User: What surface does this 74-residue minibinder cover on its target, a PepSY domain-containing protein from Lentilactobacillus?

Target: MQVKSLLYSLSLTAISMALFVAKKTGDAKKQEELMESLEDRLINKVKPTINDNELTFIGSWFEQKANDGKHVFHFGLDYKDSNSQSLIHEYYADKSGTITDHNVIMN

Starting binder: MEFRIRNYSLEEVLKKFGVSTAEEAAEKMKEKVIREYGTEKHLISVDLIYDGDGLPLVRAIIIELTEEEVEALQ

The two are predicted to dock like this:
Amino acid sequence: MQVKSLLYSLSLTAISMALFVAKKTGDAKKQEELMESLEDRLINKVKPTINDNELTFIGSWFEQKANDGKHVFHFGLDYKDSNSQSLIHEYYADKSGTITDHNVIMN
Amino acid sequence: MEFRIRNYSLEEVLKKFGVSTAEEAAEKMKEKVIREYGTEKHLISVDLIYDGDGLPLVRAIIIELTEEEVEALQ
């Protein structure tokens, strides 16, 4: 509880650096907490912007991967609409947590 | 480091696998995730959590190991 509150006060870059340190020291519990903090930070940033009472939350997903440096985070929120059709909000973000791309995918 | 977190509504997991308890749901999801990624180059954990609204979720954390890390675990 207090650890997660302190992590919310840090920048995403600071959390990513702490994750690197936790990996080097072999602190698996700290690694997991930091990974969850990155995911929670970004999901909680975008989830309130999806303001539709008719959607049913199905799940969310989050990836961190190194690539060309522009899209460090790739994540999304999966819903069903009132017709039971899949609706997915997909996001990309840079290392500072700025949303660079947002797509709505309907199946 | 490359990692993935996947959260699934507990209700949807129960329905998907035809099971009735959170323990069964988490176990079935763990089996599914292990089949998808394998355990040679991945560390996988699956747990029940509650989100900020109290909604129960099955959370899978999938960590991709580097070749150095794989060799260190042998």
């Amino acid at each position: 509880m207090q650890v997660k509150s302190l992590l919310y006060s840090l920048s995403l870059t600071a959390i990513s650096m702490a994750l690197f340190v936790a990996k080097k020291t072999g602190d698996a519990k700290k690694q997991e907490e930091l990974m969850e903090s990155l995911e929670d930070r970004l999901i909680n940033k975008v989830k309130p912007t999806i303001n539709d009472n008719e959607l049913t939350f199905i799940g969310s997903w989050f990836e961190q991967k190194a690539n060309d440096g522009k899209h460090v985070f790739h994540f999304g929120l999966d819903y069903k609409d009132s017709n039971s059709q899949s609706l997915i909000h997909e996001y990309y973000a840079d290392k500072s947590g700025t949303i660079t791309d947002h797509n709505v995918i309907m199946n | 480091m490359e990692f993935r977190i996947r959260n699934y509504s507990l209700e949807e997991v129960l329905k998907k696998f035809g099971v009735s308890t959170a323990e069964e749901a988490a176990e079935k999801m763990k089996e599914k995730v292990i089949r998808e990624y394998g355990t040679e180059k991945h560390l996988i954990s699956v747990d029940l959590i509650y989100d900020g609204d109290g909604l129960p979720l099955v959370r899978a954390i999938i960590i991709e190991l580097t070749e150095e890390e794989v060799e260190a675990l042998q």

Reply: It covers a strand edge and the neighbouring helical face. The binder's first strand pairs with the backbone of target Ile58, Ser60, Phe62 and Gln64, while its side chains reach the target's Met35 and acidic Glu39. The structures are model-generated, and every binding effect is predicted from them rather than measured.

User: For the first round, classify predicted binding with S9R as increased, decreased or unchanged.

Reply: Increased, so S9R is carried forward. In the binder's first strand, Ser9 rests against target Ile58 and pairs with its backbone. Arginine preserves this and also reaches target Phe57, contacting it and hydrogen-bonding to its backbone. That longer polar reach probably explains the gain.

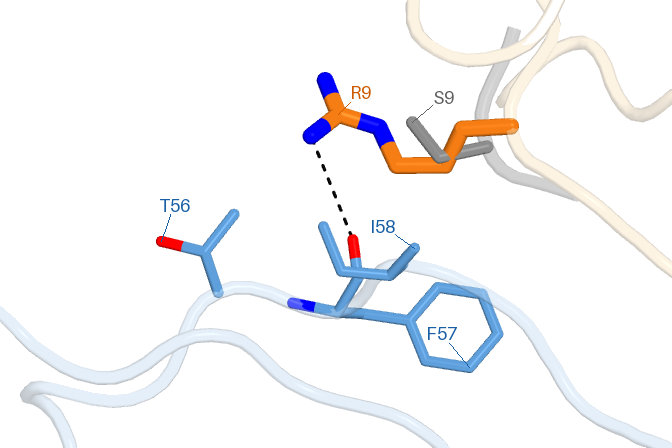
S9R near target Thr56, Phe57 and Ile58, with the old side chain gray, the new one orange and target residues blue. The close-ups each come from a single predicted structure, whose polar contacts are dashed; the text goes by what most predictions agree on, which may be fewer bonds.

User: In the model, does E12K+E68Y tighten or loosen the complex?

Reply: It loosens the modelled complex greatly. Glu12, in the binder's first helix, lies against target Ile58, which lysine only grazes. Binder position 68 has no lasting contact either way. Repulsion from nearby target Lys80 is plausible, though the replacements are not separated.

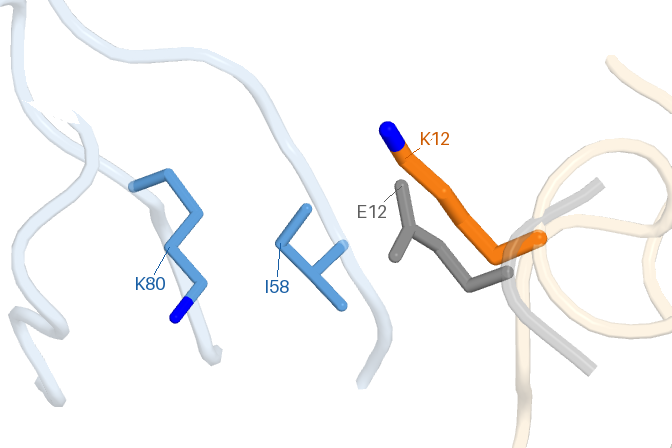
E12K beside target Ile58 and Lys80.

User: Claim: R4I+I5W is predicted to bind better than the running best. Agree or disagree?

Reply: Disagree; predicted binding is worse. On the binder's first strand, Ile4 still touches target Glu63 but cannot form arginine's salt bridge. Binder Trp5 keeps target Met35 and Glu39 and adds Glu36. The lost charge pair or the added bulk could be responsible.

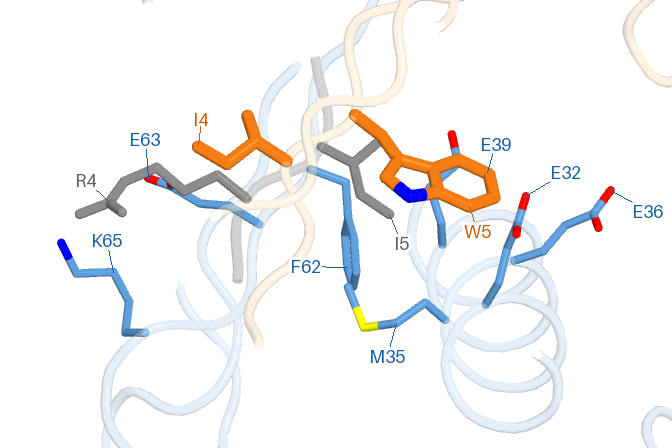
R4I+I5W with target Met35, Glu36, Glu39 and Glu63.

User: Is M1T+F3D tolerated without loss of predicted affinity?

Reply: No, predicted affinity drops. Binder Phe3 nestles among target Leu19, Met35, Leu38 and Phe62. Aspartate retains only Met35 of these, despite gaining a salt bridge to target Lys23. At the binder's tip, Thr1 makes only glancing contacts where methionine lay against target Leu19 and Lys23. The new charge pair apparently cannot repay the lost hydrophobic packing.

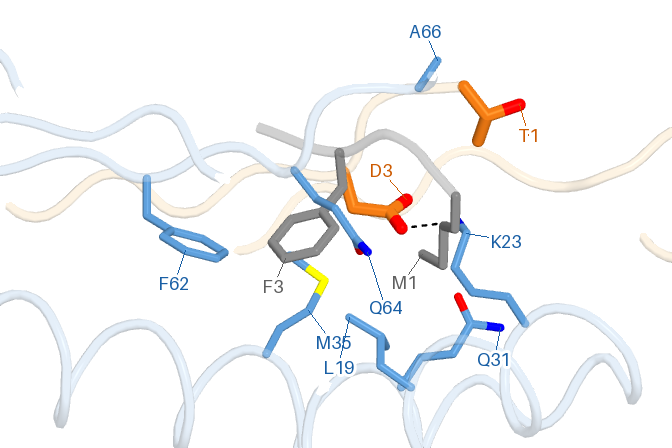
M1T+F3D among target Leu19, Lys23, Met35 and Phe62.

User: Is E12S expected to bind better than, worse than or the same as the running best?

Reply: Worse, by prediction. The binder's short Ser12 loses glutamate's contact with target Ile58. This replacement stands alone, so glutamate itself matters, perhaps for its reach, its negative charge near target Lys80, or both.

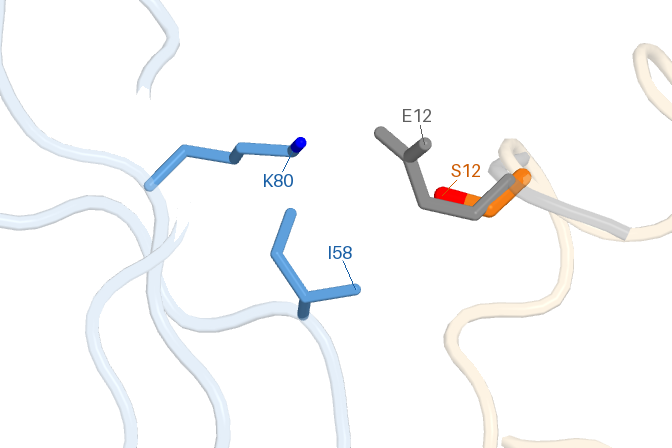
E12S with target Ile58 and Lys80.

User: Would Y8S count as affinity-maturing in the model?

Reply: No, computed affinity stays about flat, and the binder keeps Tyr8. Either side chain at this first-strand position only brushes target Ile58 and Gly59, so the ring seems to contribute little here.

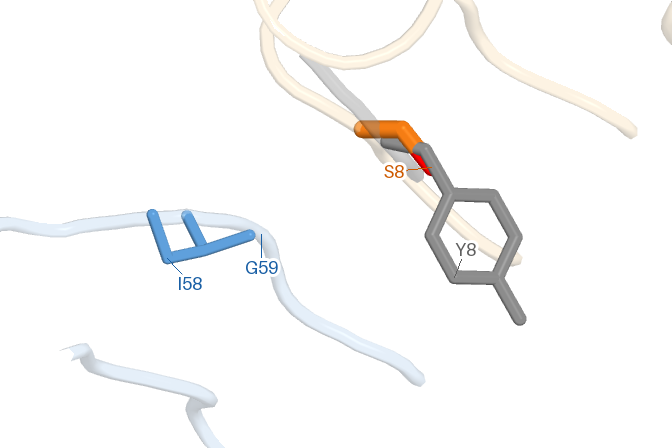
Y8S beside target Ile58 and Gly59.

User: Does N7V+I63W leave predicted binding increased, decreased or unchanged?

Reply: Sharply decreased. Binder Asn7 hydrogen-bonds to target Glu39 and Ser60, whereas nonpolar valine keeps only the backbone pairing. In the binder's third strand, Trp63 adds target Leu19 and Lys23 to the existing Met35 contact, but binder Arg9 and Leu55 lose interactions with target Phe57. Both missing hydrogen bonds and extra bulk may contribute.

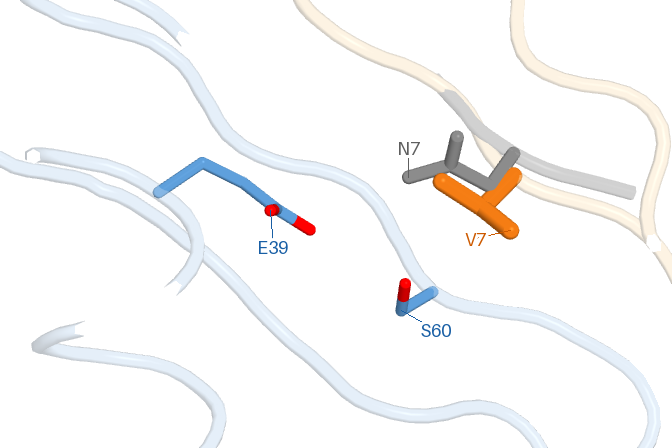
N7V with target Glu39 and Ser60.

User: Does F3W tighten or loosen the modelled complex?

Reply: It loosens it. Binder Trp3 keeps the backbone bond to target Gln64 but loses phenylalanine's packing with target Leu19, Met35, Leu38 and Phe62. The larger ring probably fits this hydrophobic patch poorly.

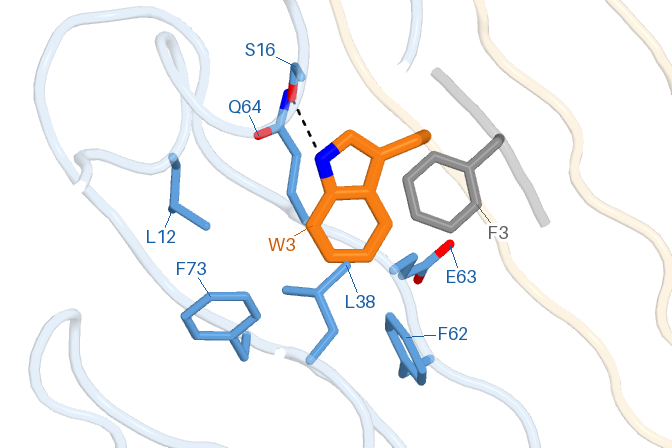
F3W near target Leu38, Phe62 and Gln64.

User: Claim: M29R beats the running best in predicted binding. Agree or disagree?

Reply: Agree, it is predicted to bind better, and it joins S9R in the running best. Neither side chain at this site in the binder's second helix steadily touches the target. Elsewhere, binder Tyr8 now settles against target Ile58 and Gly59 and hydrogen-bonds to Asp78. The effect may be indirect; the contacts do not show how it arises.

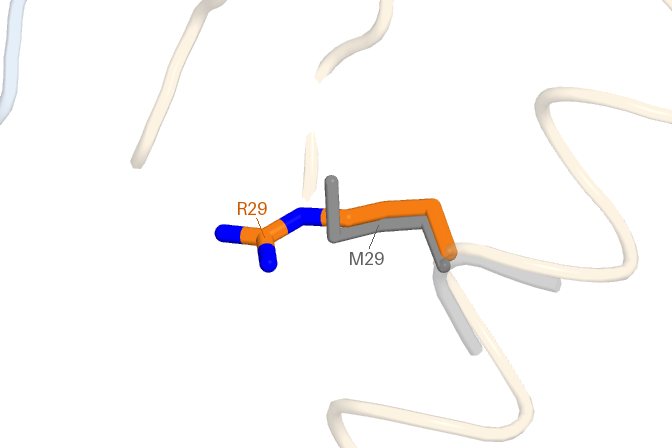
M29R, with no target residue close enough to draw.

User: Does the model tolerate R9F without loss of affinity?

Reply: No, modelled affinity falls steeply. Binder Phe9 still contacts target Phe57 and Ile58, but its ring cannot donate arginine's hydrogen bond to the Phe57 backbone. Binder Met1 also changes partners. This suggests that arginine's value lies in polar bonding more than in covering surface.

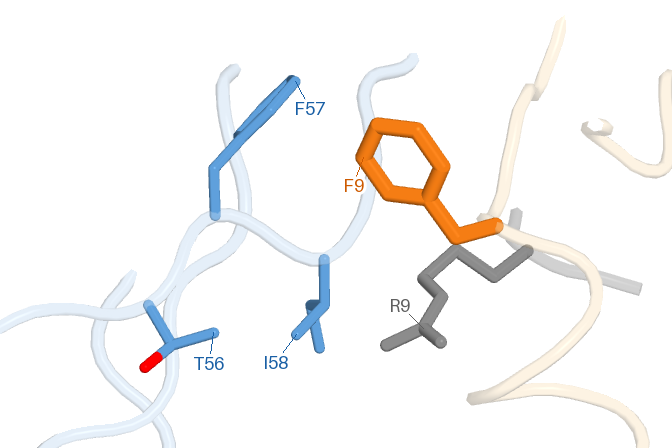
R9F beside target Thr56, Phe57 and Ile58.

User: Is predicted binding better, worse or the same with R4W+R6M?

Reply: Far worse, and the modelled binder shifts position. Its Trp4 loses the salt bridge to target Glu63 and merely skims Ser60. Binder Met6 meets target Glu39, where arginine had grazed Ser60 and Trp61. Removing positive charges from this strand may suit the acidic surroundings poorly.

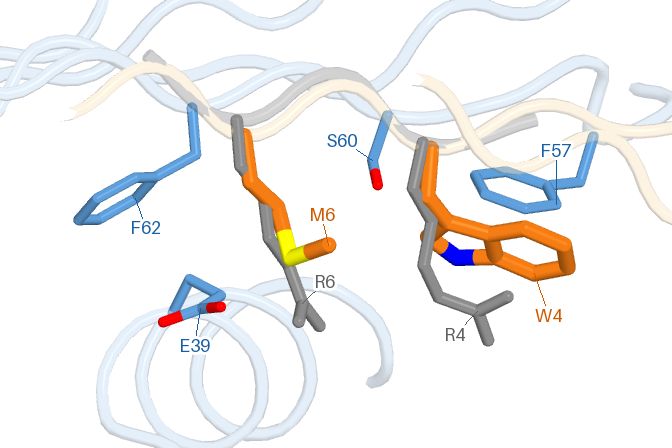
R4W+R6M near target Glu39, Ser60 and Phe62, with the old binder laid onto the new pose.

User: Is F3S predicted to mature affinity?

Reply: No, it erodes predicted affinity. Binder Ser3 keeps target Met35 and the Gln64 backbone bond but loses Leu19, Leu38 and Phe62. Gains elsewhere, including a salt bridge from binder Asp51 to target Lys47, apparently cannot replace the ring.

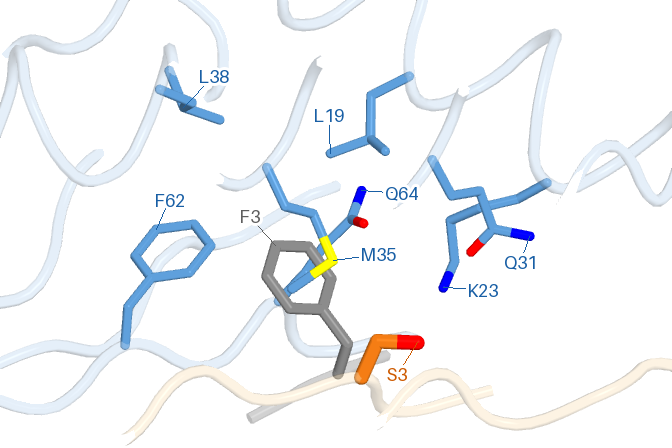
F3S among target Leu19, Met35, Leu38 and Phe62.

User: Classify computed binding with E2L+I63M: increased, decreased or unchanged?

Reply: Decreased. Binder Leu2 gives up glutamate's contact with target Lys65 and hydrogen bond to the Ala66 backbone, pairing with Gln64 instead. Binder Met63 touches target Met35 as isoleucine did. Binder Met1 loses contacts while binder Arg59 gains salt bridges, so no clear cause emerges.

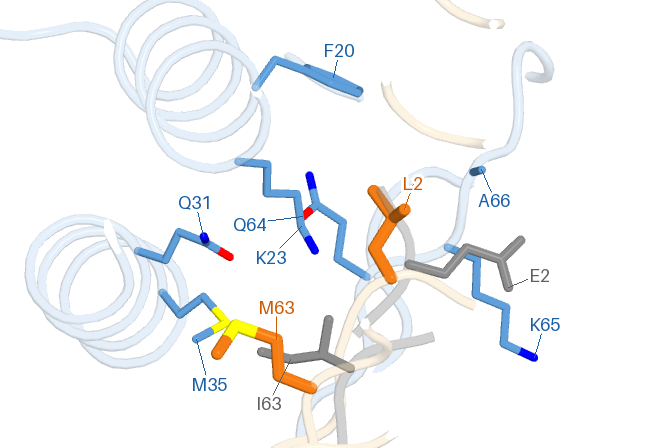
E2L+I63M with target Met35, Gln64, Lys65 and Ala66.

User: Claim: F3S+Y8R is a better binder in the model. Agree or disagree?

Reply: Disagree; modelled binding is worse. Binder Ser3 again abandons much of the hydrophobic patch. Binder Arg8 retains target Ile58 but loses Gly59 and tyrosine's hydrogen bond to Asp78. F3S is unfavorable alone, so it could account for this round.

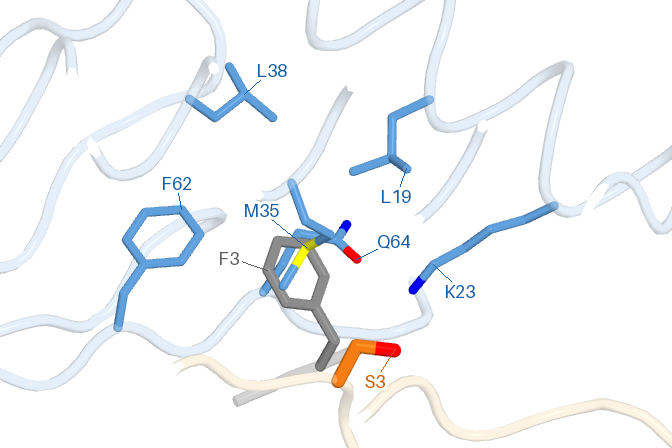
F3S near target Leu19, Met35, Leu38 and Phe62.

User: Is E2R+K16E tolerated without loss of computed affinity?

Reply: Yes, computed affinity even improves, and both replacements enter the running best. Binder Arg2 only brushes target Gln64 and Lys65, losing the bond to Ala66, while position 16 in the binder's first helix has no steady contact before or after. Binder Met1 loses contacts, but binder Phe3 now lies against target Gln31, Glu32 and Met35, and binder Ile5 gains target Glu36. This repacking along the helix may help, though neither replacement can be credited alone.

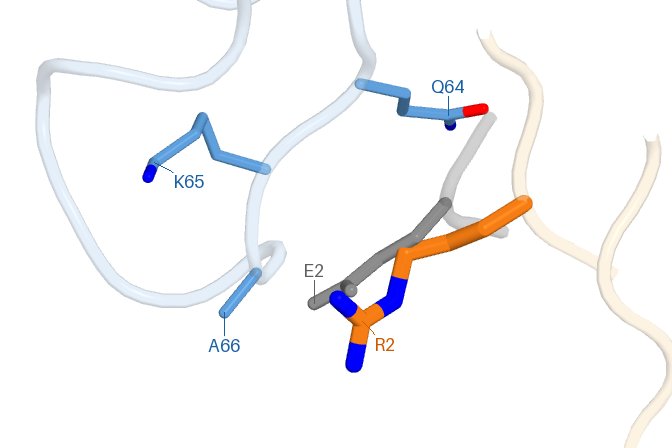
E2R beside target Gln64, Lys65 and Ala66.

User: Compared with the running best, is N7R+L55Y predicted to be better, worse or the same?

Reply: Far worse in predicted binding. Binder Arg7 trades asparagine's side-chain hydrogen bonds for salt bridges to target Glu39 and Asp40, while binder Arg59 loses those same partners. In the binder's third strand, Tyr55 loses leucine's contact with target Phe57, and the binder shifts. The arginines may be competing for the same acids.

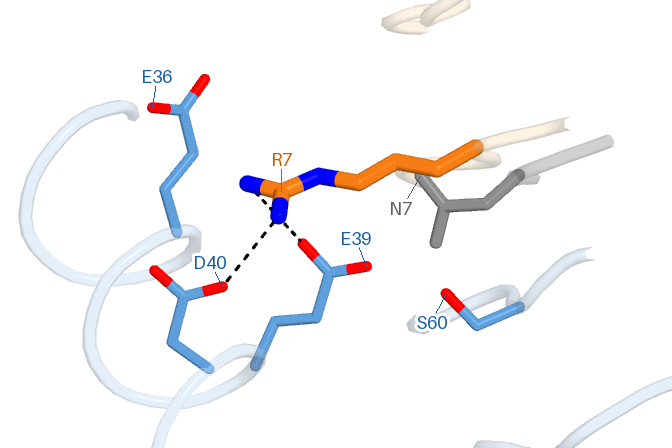
N7R with target Glu36, Glu39, Asp40 and Ser60.

User: Would F3H+A72M be an affinity-maturing change in the model?

Reply: No, it erodes modelled affinity. Binder His3 still meets target Gln31, Glu32 and Met35 but loses the backbone bond to Gln64. In the binder's third helix, Met72 loses alanine's contact with target Phe20. Either loss could matter.

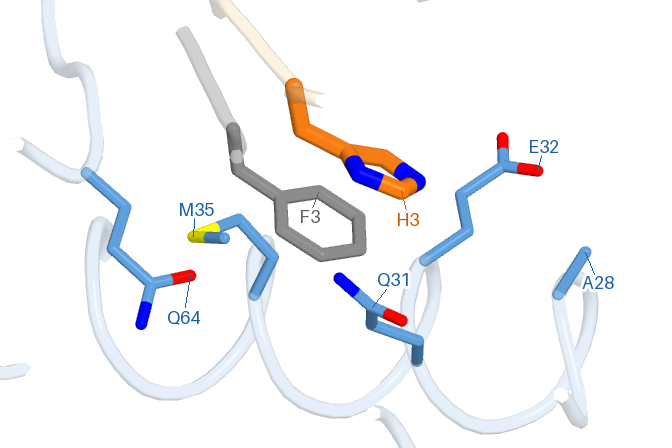
F3H among target Gln31, Glu32, Met35 and Gln64.

User: With I5V+R9L, is expected binding increased, decreased or unchanged?

Reply: Greatly decreased. The binder's smaller Val5 keeps target Glu39 but loses side-chain contact with Glu36 and Phe62. Binder Leu9 cannot make arginine's hydrogen bond to the target Phe57 backbone. That echoes R9F, although thinner packing may share the blame.

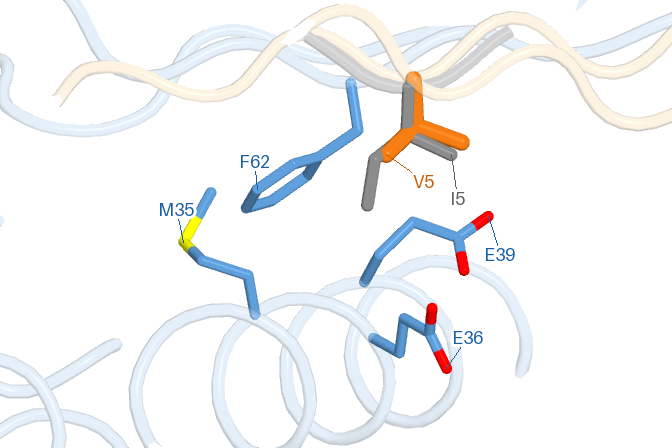
I5V near target Met35, Glu36, Glu39 and Phe62.

User: Does E12R+E69L tighten or loosen the computed complex?

Reply: It loosens the computed complex greatly. Binder Arg12 contacts target Ile58 as glutamate did, and binder position 69 has no lasting contact either way. The contacts do not explain this, though positive charge near target Lys80 is again a possible cause.

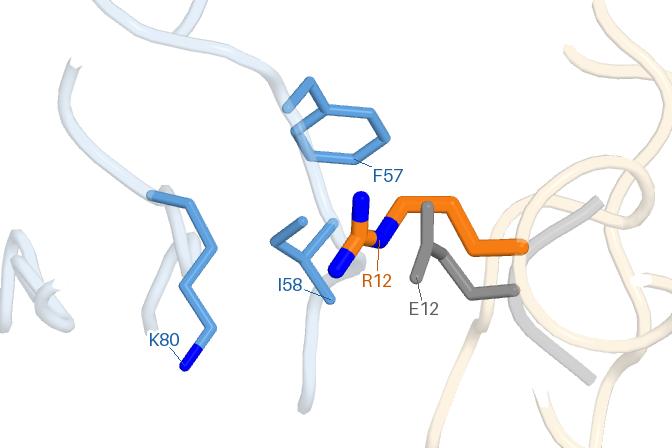
E12R with target Phe57, Ile58 and Lys80.

User: Which design is best overall?

Reply: The design carrying E2R+S9R+K16E+M29R, predicted to bind far better than the start, with a confidently modelled interface.

Final binder: MRFRIRNYRLEEVLKEFGVSTAEEAAEKRKEKVIREYGTEKHLISVDLIYDGDGLPLVRAIIIELTEEEVEALQ

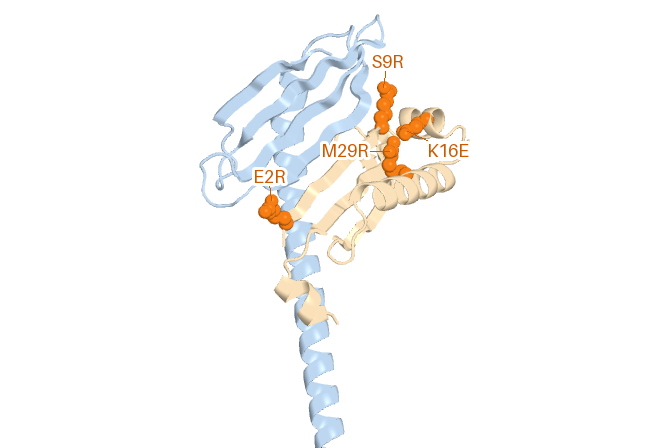
The final complex, with the target pale blue, the binder pale orange and side chains that differ from the start as orange spheres.

User: What does this target want from a binder?

Reply: The predictions favor a strand paired along the target's edge from Ile58 to Gln64. On that binder strand, they favor hydrophobic side chains of the right size, Phe3 and probably Ile5, against the target helix. Polar binder residues supply the rest: Arg9 bonds to the backbone of target Phe57, Asn7 to target Glu39 and Ser60, and Arg4 to target Glu63. The evidence for binder positions 4, 5 and 7 comes only from combined replacements.

Around the strand, the favored design keeps binder Glu12 against target Ile58, binder Leu55 on target Phe57, binder Asp51 paired with target Lys47, and binder Arg59 facing target Glu36, Glu39 and Asp40. M29R and E2R+K16E seem to help indirectly.

The predictions argue against small, polar or oversized side chains at binder position 3, nonpolar ones at 9, and serine or, probably, positive charge at 12. They also caution against gaining a salt bridge at the cost of existing packing or hydrogen bonds.